# Nanobody edits against a bacterial DUF2203 protein

The binder covered a mostly helical surface of a bacterial DUF2203 domain-containing protein, where aromatic and aliphatic side chains lay among charged ones. The starting design was a nanobody (VHH) that reached this surface with all three CDR loops.

Target sequence: MTDTAVKYFTVAEANAALPYVRRVVEDIVAEYERWRDAIYRYELLSAGSAAEGGETEEQVALRADVDGIAQRINDYINELSAVGCVFKGFDGGLVDFYSRRETRDIFLCWKLGEAEIAHWHEIDAGFAGRQPLDPALMHRESD

Starting nanobody: QVQLVESGGGLVQPGRSLRLSCAASGYTLGFIRVAWYRQAPGKQRELVASILVDDYTNYADSVKGRFTISRDNGKNTVYLQMNSLKPEDTAVYYCNVDFDLYWGQGTQVTVSS

Structure prediction before any mutation:
């Protein structure tokens, strides 16, 4: 029952992955904005009529666009998982990296726009519970 | 790889409640539109409720005030709470990701005396 492995990152390892992770997260956030716009436009077009199979060409195209965007976003999220990090939210592009503080698991927490890994939080605390890393630890090469 | 498993359907009397669950593996439901559709015999499949990433919800007029869609991201599960059930709610209920990406196999809900 142990066919799933979690990669644990040092701060240095997470920072080394960050140039790639940042590019993927930028793509995710941009596609999510397109996804949201397309869904809301579709729902606006549908609000004044029953969906009895009388969709316009625009509505059909929007549904196809929405699904295509969703598939691309999923592919990007899978790219992040392959690196070993966890995508946590579209609002600002939030990513967590499994790490350890002494003997317990934590998340190193990064948000799109931050230059480097500079925060952490307890596994269950989420972004709201993020705390700054000790500056000395932010530049270590390895543990 | 992706599986959606609906559960919680059954036979109930009018006025009773059921709670449907859609549990996913291989896909994270918290990052996408998730919806419940239903299909009664001889009818086209119709949207019942949907929930977006920001928890914005939509409901068919026929179920507003009686049904509630909700999400538990910790369990990777979306729920449909169905209260005050009526015979016209009898249908197979399907969990759906986005519009046509993934569909569950469906769970039967039968409301009759």
């Amino acid at each position: 029952m142990t066919d799933t492995a979690v990669k644990y990152f040092t701060v240095a390892e997470a920072n080394a992955a960050l140039p790639y992770v940042r590019r993927v997260v930028e793509d995710i956030v941009a596609e999510y904005e397109r996804w949201r716009d397309a869904i809301y436009r579709y729902e606006l077009l549908s609000a004044g009529s029953a969906a009895e199979g009388g969709e316009t060409e625009e509505q059909v195209a929007l549904r196809a666009d929405v699904d295509g965007i969703a598939q691309r976003i999923n592919d990007y999220i899978n790219e992040l998982s392959a690196v070993g990090c966890v995508f946590k939210g579209f609002d600002g592009g939030l990513v967590d990296f499994y790490s350890r503080r002494e003997t317990r698991d934590i998340f190193l927490c990064w948000k799109l726009g931050e230059a480097e890994i500079a925060h952490w939080h307890e596994i269950d605390a989420g972004f709201a519970g993020r705390q700054p890393l000790d500056p000395a630890l932010m530049h270590r090469e390895s543990d | 790889q992706v599986q959606l498993v609906e559960s919680g359907g059954g036979l109930v009397q009018p006025g009773r409640s059921l709670r449907l669950s859609c549990a996913a593996s291989g896909y994270t439901l918290g990052f996408i539109r998730v919806a419940w559709y239903r299909q009664a015999p001889g009818k086209q499949r119709e949207l019942v409720a949907s929930i977006l990433v920001d928890d914005y919800t939509n409901y068919a007029d026929s179920v507003k005030g009686r049904f509630t869609i909700s999400r538990d991201n910790g369990k990777n599960t979306v729920y449909l709470q169905m209260n005050s059930l009526k015979p016209e709610d009898t249908a197979v209920y399907y969990c759906n990701v986005d519009f046509d990406l993934y569909w569950g196999q469906g769970t039967q809900v039968t409301v009759s005396s």

All structures, and all verdicts on whether an edit helped or hurt binding, came from computation rather than measurement. Each mutant was made from, and compared with, the best design so far, called the working design. Residues are numbered sequentially along each chain, not by an antibody scheme.

## 1. N58Y + L101H

N58Y + L101H yielded a binder predicted to grip the target less firmly than the starting design. Asn58 in CDR2 had hydrogen-bonded to the target's Glu43, and Leu101 in CDR3 had rested on its Ala70. The mutant had no reliable pose, and either new ring could have been responsible.

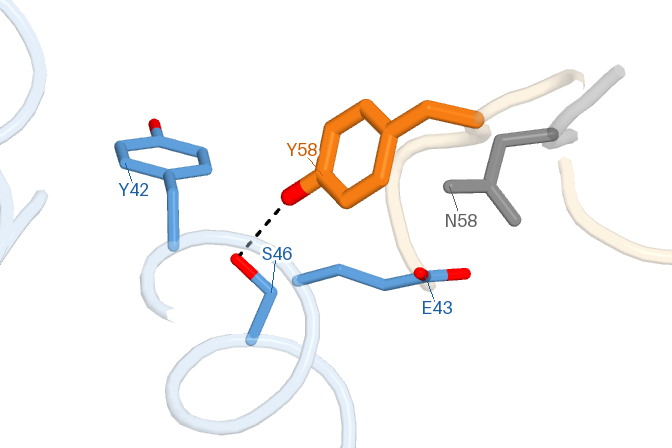
N58Y near the target's Tyr42, Glu43 and Ser46, with the old side chain gray, the new one orange and target residues blue. Each close-up shows one of several predicted models, with close polar atoms joined by dashes; only those that persist from model to model count as bonds in the text.

## 2. R33H

R33H was a predicted loss for binding. Arg33 in CDR1 had lain against the target's Trp35 and Ile39. No dependable pose emerged with histidine, whose short, rigid side chain may not reproduce the packing of arginine's long stem.

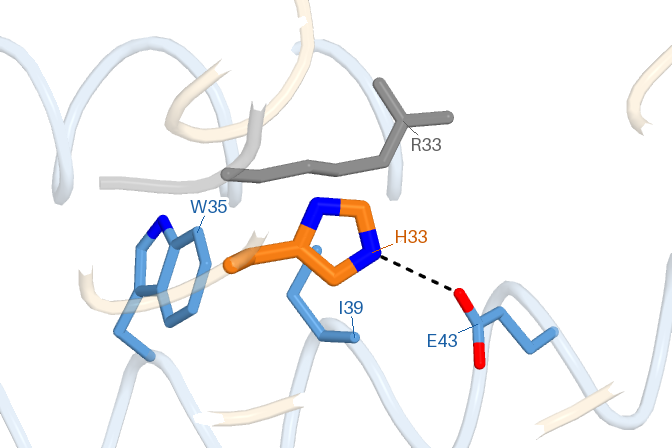
R33H beside the target's Trp35, Ile39 and Glu43.

## 3. F31L + L101V

Computationally, the binder carrying F31L + L101V bound less well than the working design. Phe31 in CDR1 had packed against the target's Ile77 and Phe90, and Leu101 against its Ala70. Both replacements offered less hydrophobic surface, a possible cause, though the mutant could not be placed with confidence.

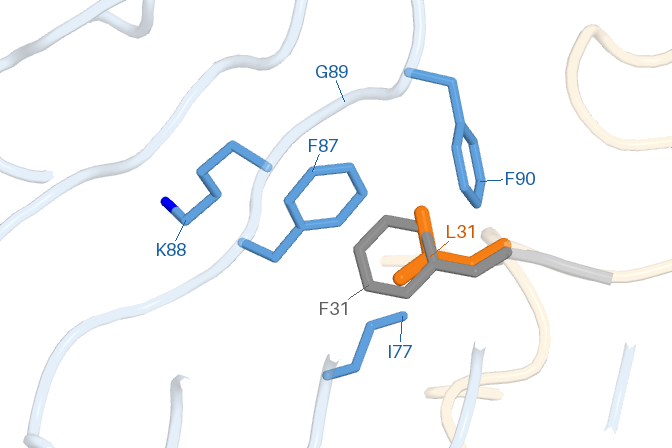
F31L, laid onto the earlier pose, near the target's Ile77, Phe87 and Phe90.

## 4. F99Q

With F99Q, engagement with the target was expected to be impaired. Phe99 in CDR3 had nestled among the target's Tyr42, Arg63 and Val66, while its backbone hydrogen-bonded to the target's Asp67. The mutant's pose was uncertain, but flexible, polar glutamine was probably a poor substitute for a nonpolar ring.

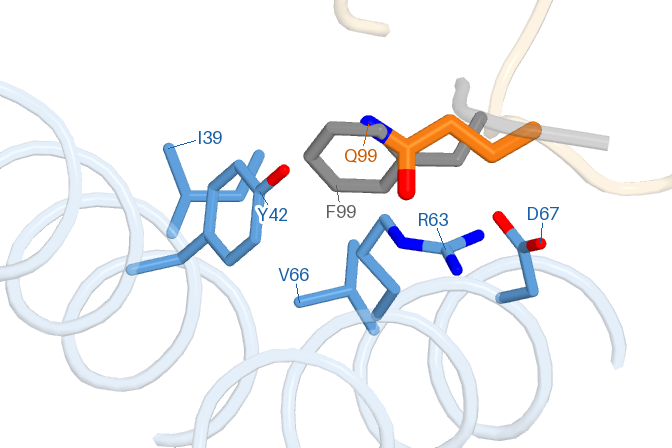
F99Q, laid onto the earlier pose, among the target's Tyr42, Arg63, Val66 and Asp67.

## 5. I32L + N58T

I32L + N58T gave a far firmer predicted grip, and this mutant became the working design. Ile32 in CDR1 had packed only on the target's Ala70, whereas Leu32 also reached its Tyr32, Trp35 and Phe90. Thr58 gave up the hydrogen bond to the target's Glu43 and formed no lasting contact.

Nearby, the binder's Leu29 gained the target's Ile77 and Phe87, while the binder's Phe31 left Ile77 and Phe90. Leucine branches farther from the backbone than isoleucine and may have fitted the aromatic cluster better, but the two edits were not separated.

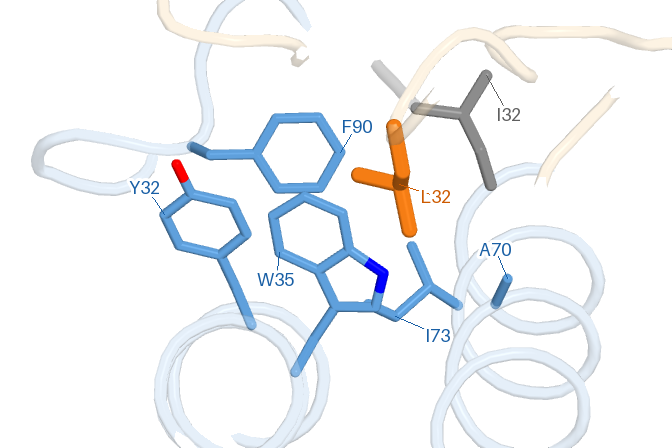
I32L among the target's Tyr32, Trp35, Ala70, Ile73 and Phe90.

## 6. Y27F

Y27F came out as a large loss for predicted binding. Tyr27 in CDR1 had packed on the target's Asn74, which phenylalanine only grazed. The loop's other contacts shifted too: Leu29 lost the target's Ile77 and Phe87, and Leu32 lost its Phe90, which the binder's Phe31 regained. The hydroxyl may have helped seat the loop beside this polar residue.

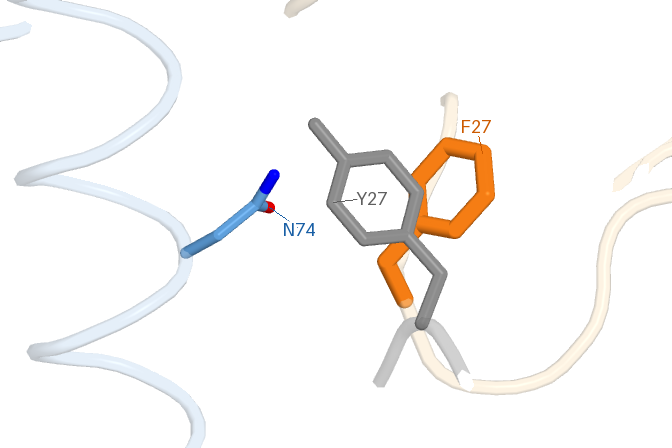
Y27F beside the target's Asn74.

## 7. L32I + D54N

In the calculations, the binder carrying L32I + D54N bound far worse than the working design and had no trustworthy pose. L32I removed the leucine that had spanned the target's Tyr32, Trp35, Ala70 and Phe90. D54N neutralized a CDR2 aspartate that only brushed the target's Tyr32. Either could have caused the drop.

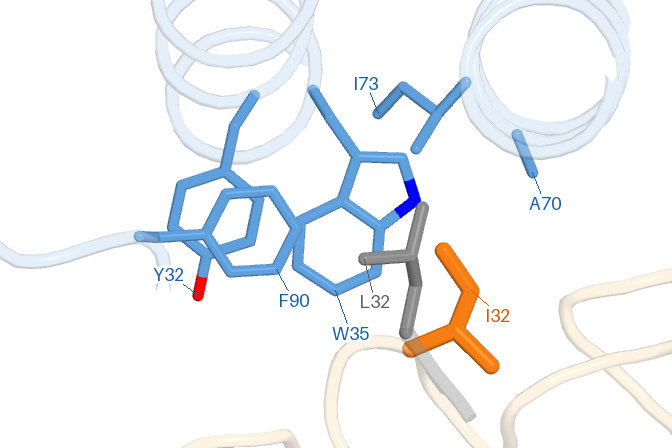
L32I with the target's Tyr32, Trp35, Ala70 and Phe90.

## 8. L29T + L32I

L29T + L32I was expected to impair engagement severely. Leu29 had covered the target's Ile77, Phe87 and Phe90, next to Leu32 in the aromatic cluster. No convincing pose remained. Two β-branched residues might have reshaped CDR1, but their separate effects were unknown.

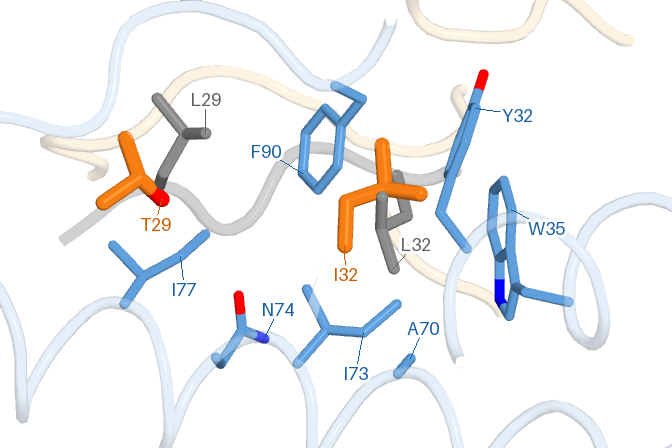
L29T + L32I near the target's Tyr32, Trp35, Ile77 and Phe90.

## 9. Y27E + L52S

Y27E + L52S produced a much looser predicted grip than the working design's. Tyr27 had leaned on the target's Asn74, and Leu52 in CDR2 on its Trp35. The mutant lacked a reliable pose, plausibly because a charged chain and a small polar group could replace neither the ring's nor the leucine's packing.

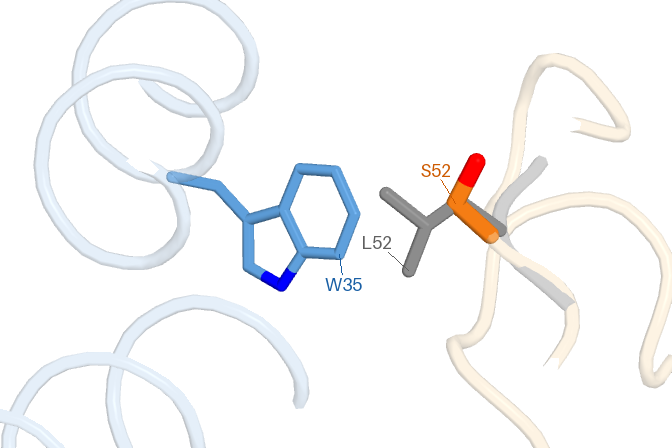
L52S, laid onto the earlier pose, beside the target's Trp35.

## 10. F99Y

F99Y was a heavy predicted loss for binding. Phe99 had sat among the target's Ile39, Tyr42, Arg63 and Val66, and adding a hydroxyl left the pose unresolved. Together with F99Q, this suggested a snug site with little tolerance for polar groups.

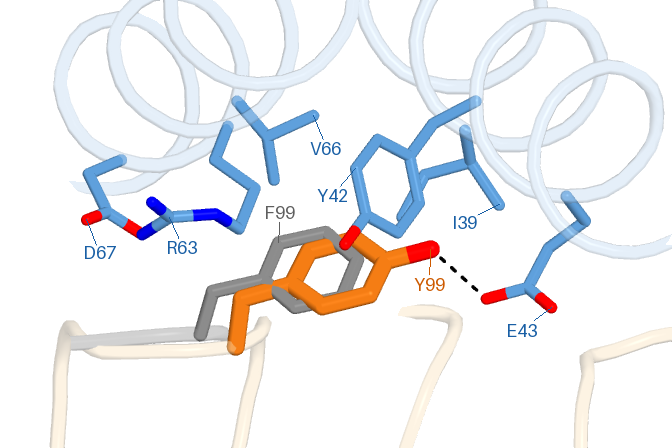
F99Y among the target's Ile39, Tyr42, Arg63 and Val66.

## 11. Y27W + D98E

As modelled, the binder carrying Y27W + D98E bound less favorably than the working design. Trp27 kept the packing on the target's Asn74. In CDR3, Glu98 hydrogen-bonded to the target's Trp35 and packed on Trp35, Val66 and Ala70, but like Asp98 it stayed near the target's negatively charged Asp67.

Meanwhile, Leu32 lost the target's Trp35, and Leu29 its Ile77 and Phe87. The new contacts may therefore have come at the expense of CDR1 packing.

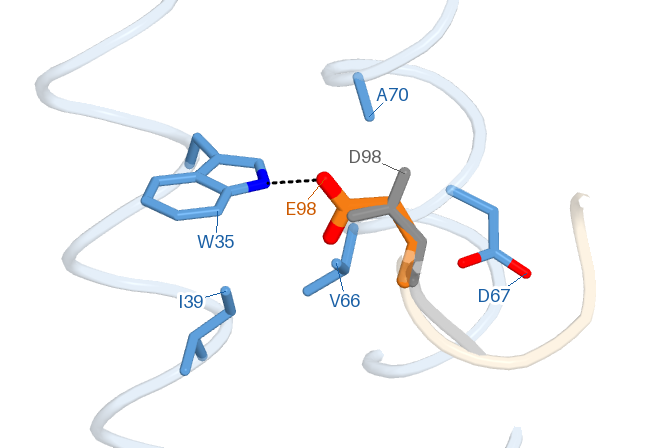
D98E near the target's Trp35, Val66, Asp67 and Ala70.

## 12. R33E + D98V

With R33E + D98V, engagement was predicted to be greatly weakened, and no credible pose was found. Arg33 had only skimmed the target's Trp35 and Ile39, and valine removed the like-charge pairing of Asp98 with the target's Asp67, so the old contacts did not explain the result. Glu33 may have been unwelcome near the target's Glu43, or Val98 may have constrained CDR3.

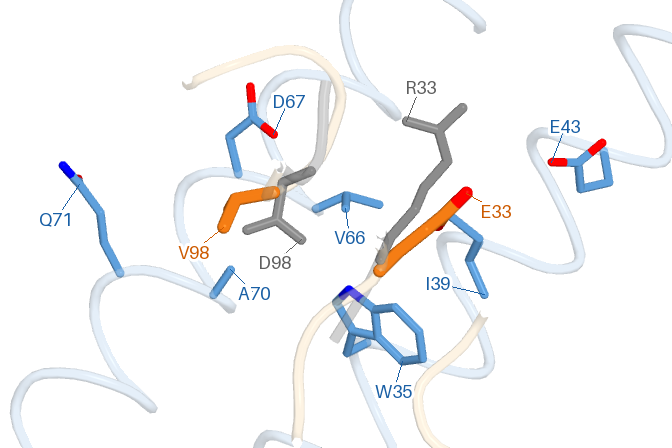
R33E + D98V, laid onto the earlier pose, near the target's Trp35, Ile39, Glu43 and Asp67.

## 13. D54N

D54N alone yielded a far weaker predicted grip, with no settled pose. Asp54's faint contact with the target's Tyr32 could hardly account for that. In the starting design, however, it had formed a salt bridge with the target's Arg36, so its charge may still have mattered. This edit could also have explained mutant 7 without L32I.

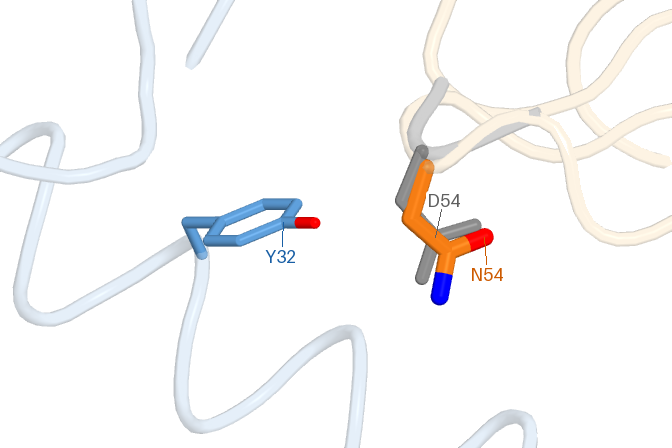
D54N, laid onto the earlier pose, beside the target's Tyr32.

## 14. L29S + T57I

L29S + T57I was a predicted gain for binding, and both edits entered the working design. Ser29 gave up leucine's packing on the target's Ile77, Phe87 and Phe90, only brushing Asn74 and Ile77. Position 57 in CDR2 made no stable contact before or after.

The gains appeared elsewhere: Leu32 reached the target's Ile73, and the binder's Leu52 and Tyr56 packed on the target's Tyr40. Either edit may have let the loops settle more closely.

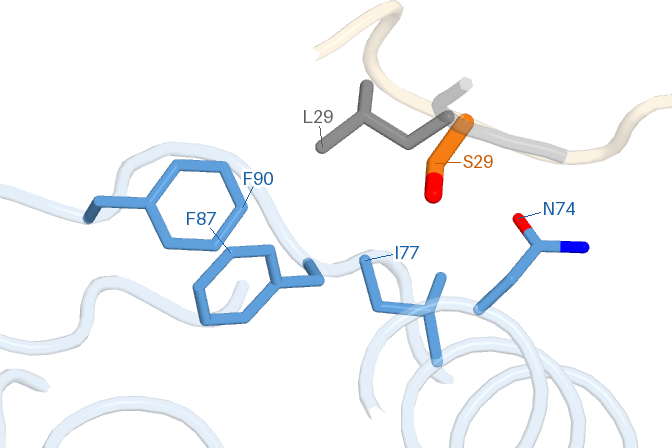
L29S near the target's Asn74, Ile77, Phe87 and Phe90.

## 15. G26R + L52I

Computationally, the binder carrying G26R + L52I bound much worse than the working design. Position 26 in CDR1 stayed clear of the target. Leu52 had covered the target's Trp35, Ile39 and Tyr40, but Ile52 kept only Trp35. The binder's Tyr27, Leu32 and Val53 also lost contacts. Isoleucine's shape may have fitted poorly, though losing the flexible glycine could have contributed.

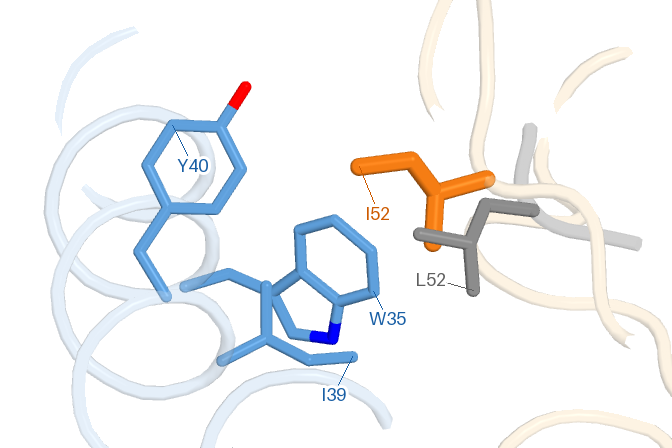
L52I against the target's Trp35, Ile39 and Tyr40.

## 16. R33A + D54G

R33A + D54G was expected to impair engagement badly. Arg33 had lightly touched the target's Trp35 and Ile39, while Asp54 now hydrogen-bonded to its Tyr40. Trimming both side chains left no dependable pose, in keeping with the earlier single edits at each position.

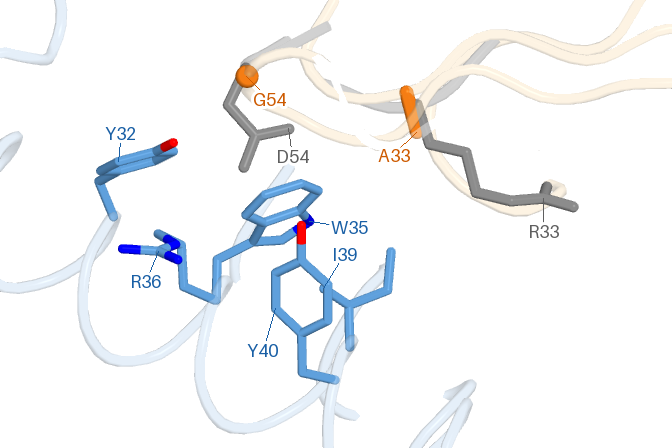
R33A + D54G, laid onto the earlier pose, near the target's Trp35, Arg36, Ile39 and Tyr40.

## 17. D98G

D98G yielded a binder predicted to grip more firmly than the working design, and it was kept. Asp98 had made only glancing contact with the target's Asp67 and Ala70, and Gly98 just brushed Asp67. Glycine probably helped by removing negative charge from an acidic neighborhood without adding bulk, and may also have freed the CDR3 backbone.

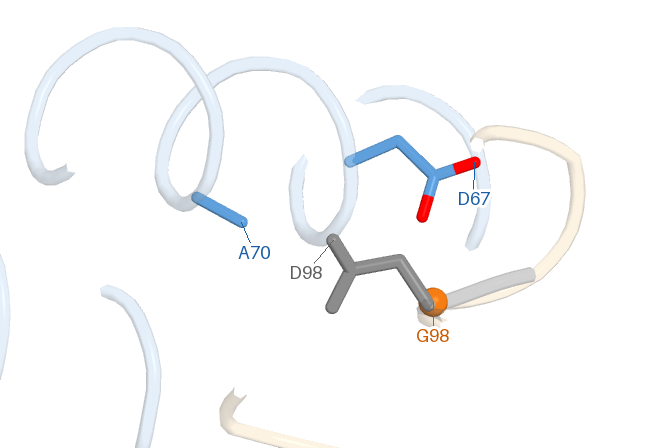
D98G beside the target's Asp67 and Ala70.

## The final design

The best design carried L29S + I32L + T57I + N58T + D98G. Its predicted binding was far better than that of the start, and its interface was modelled with confidence.

Final nanobody: QVQLVESGGGLVQPGRSLRLSCAASGYTSGFLRVAWYRQAPGKQRELVASILVDDYITYADSVKGRFTISRDNGKNTVYLQMNSLKPEDTAVYYCNVGFDLYWGQGTQVTVSS

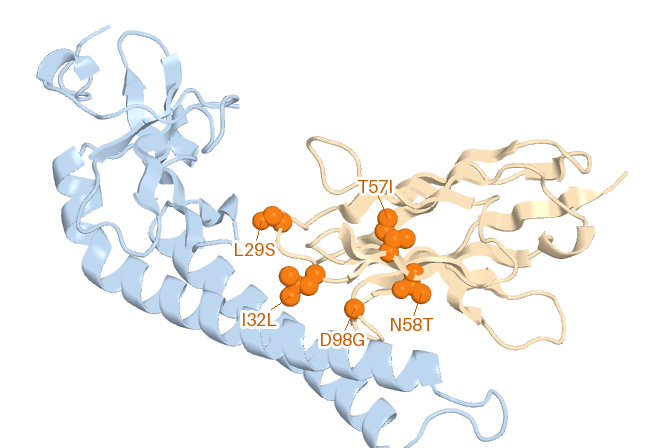
The final complex, with the target pale blue, the binder pale orange and side chains that differ from the start as orange spheres.

## What this target wants

The predictions favored nonpolar side chains of particular shapes at the core. The binder's Leu32 and Val53 met the target's Tyr32, Trp35 and Phe90, and Leu52 covered its Trp35, Ile39 and Tyr40. Phe99 filled the site formed by the target's Ile39, Tyr42, Arg63 and Val66. The binder's Tyr56 added packing on the target's Tyr40 and Glu43, and Leu101 on its Asp67 and Gln71.

They also favored acids facing the target's arginines. Asp54 paired with Arg36 and hydrogen-bonded to the target's Tyr40, while Asp100 paired with Arg63 despite lying near the target's Asp67. That aspartate accepted backbone hydrogen bonds from binder positions 99 and 100, and glycine was preferred at neighboring position 98.

The predictions argued against polar groups at binder position 99, neutralizing Asp54, and replacing Tyr27 or Arg33, even though the last two were not among the main final contacts. Isoleucine at 32 or 52 was also disfavored, although only in paired edits.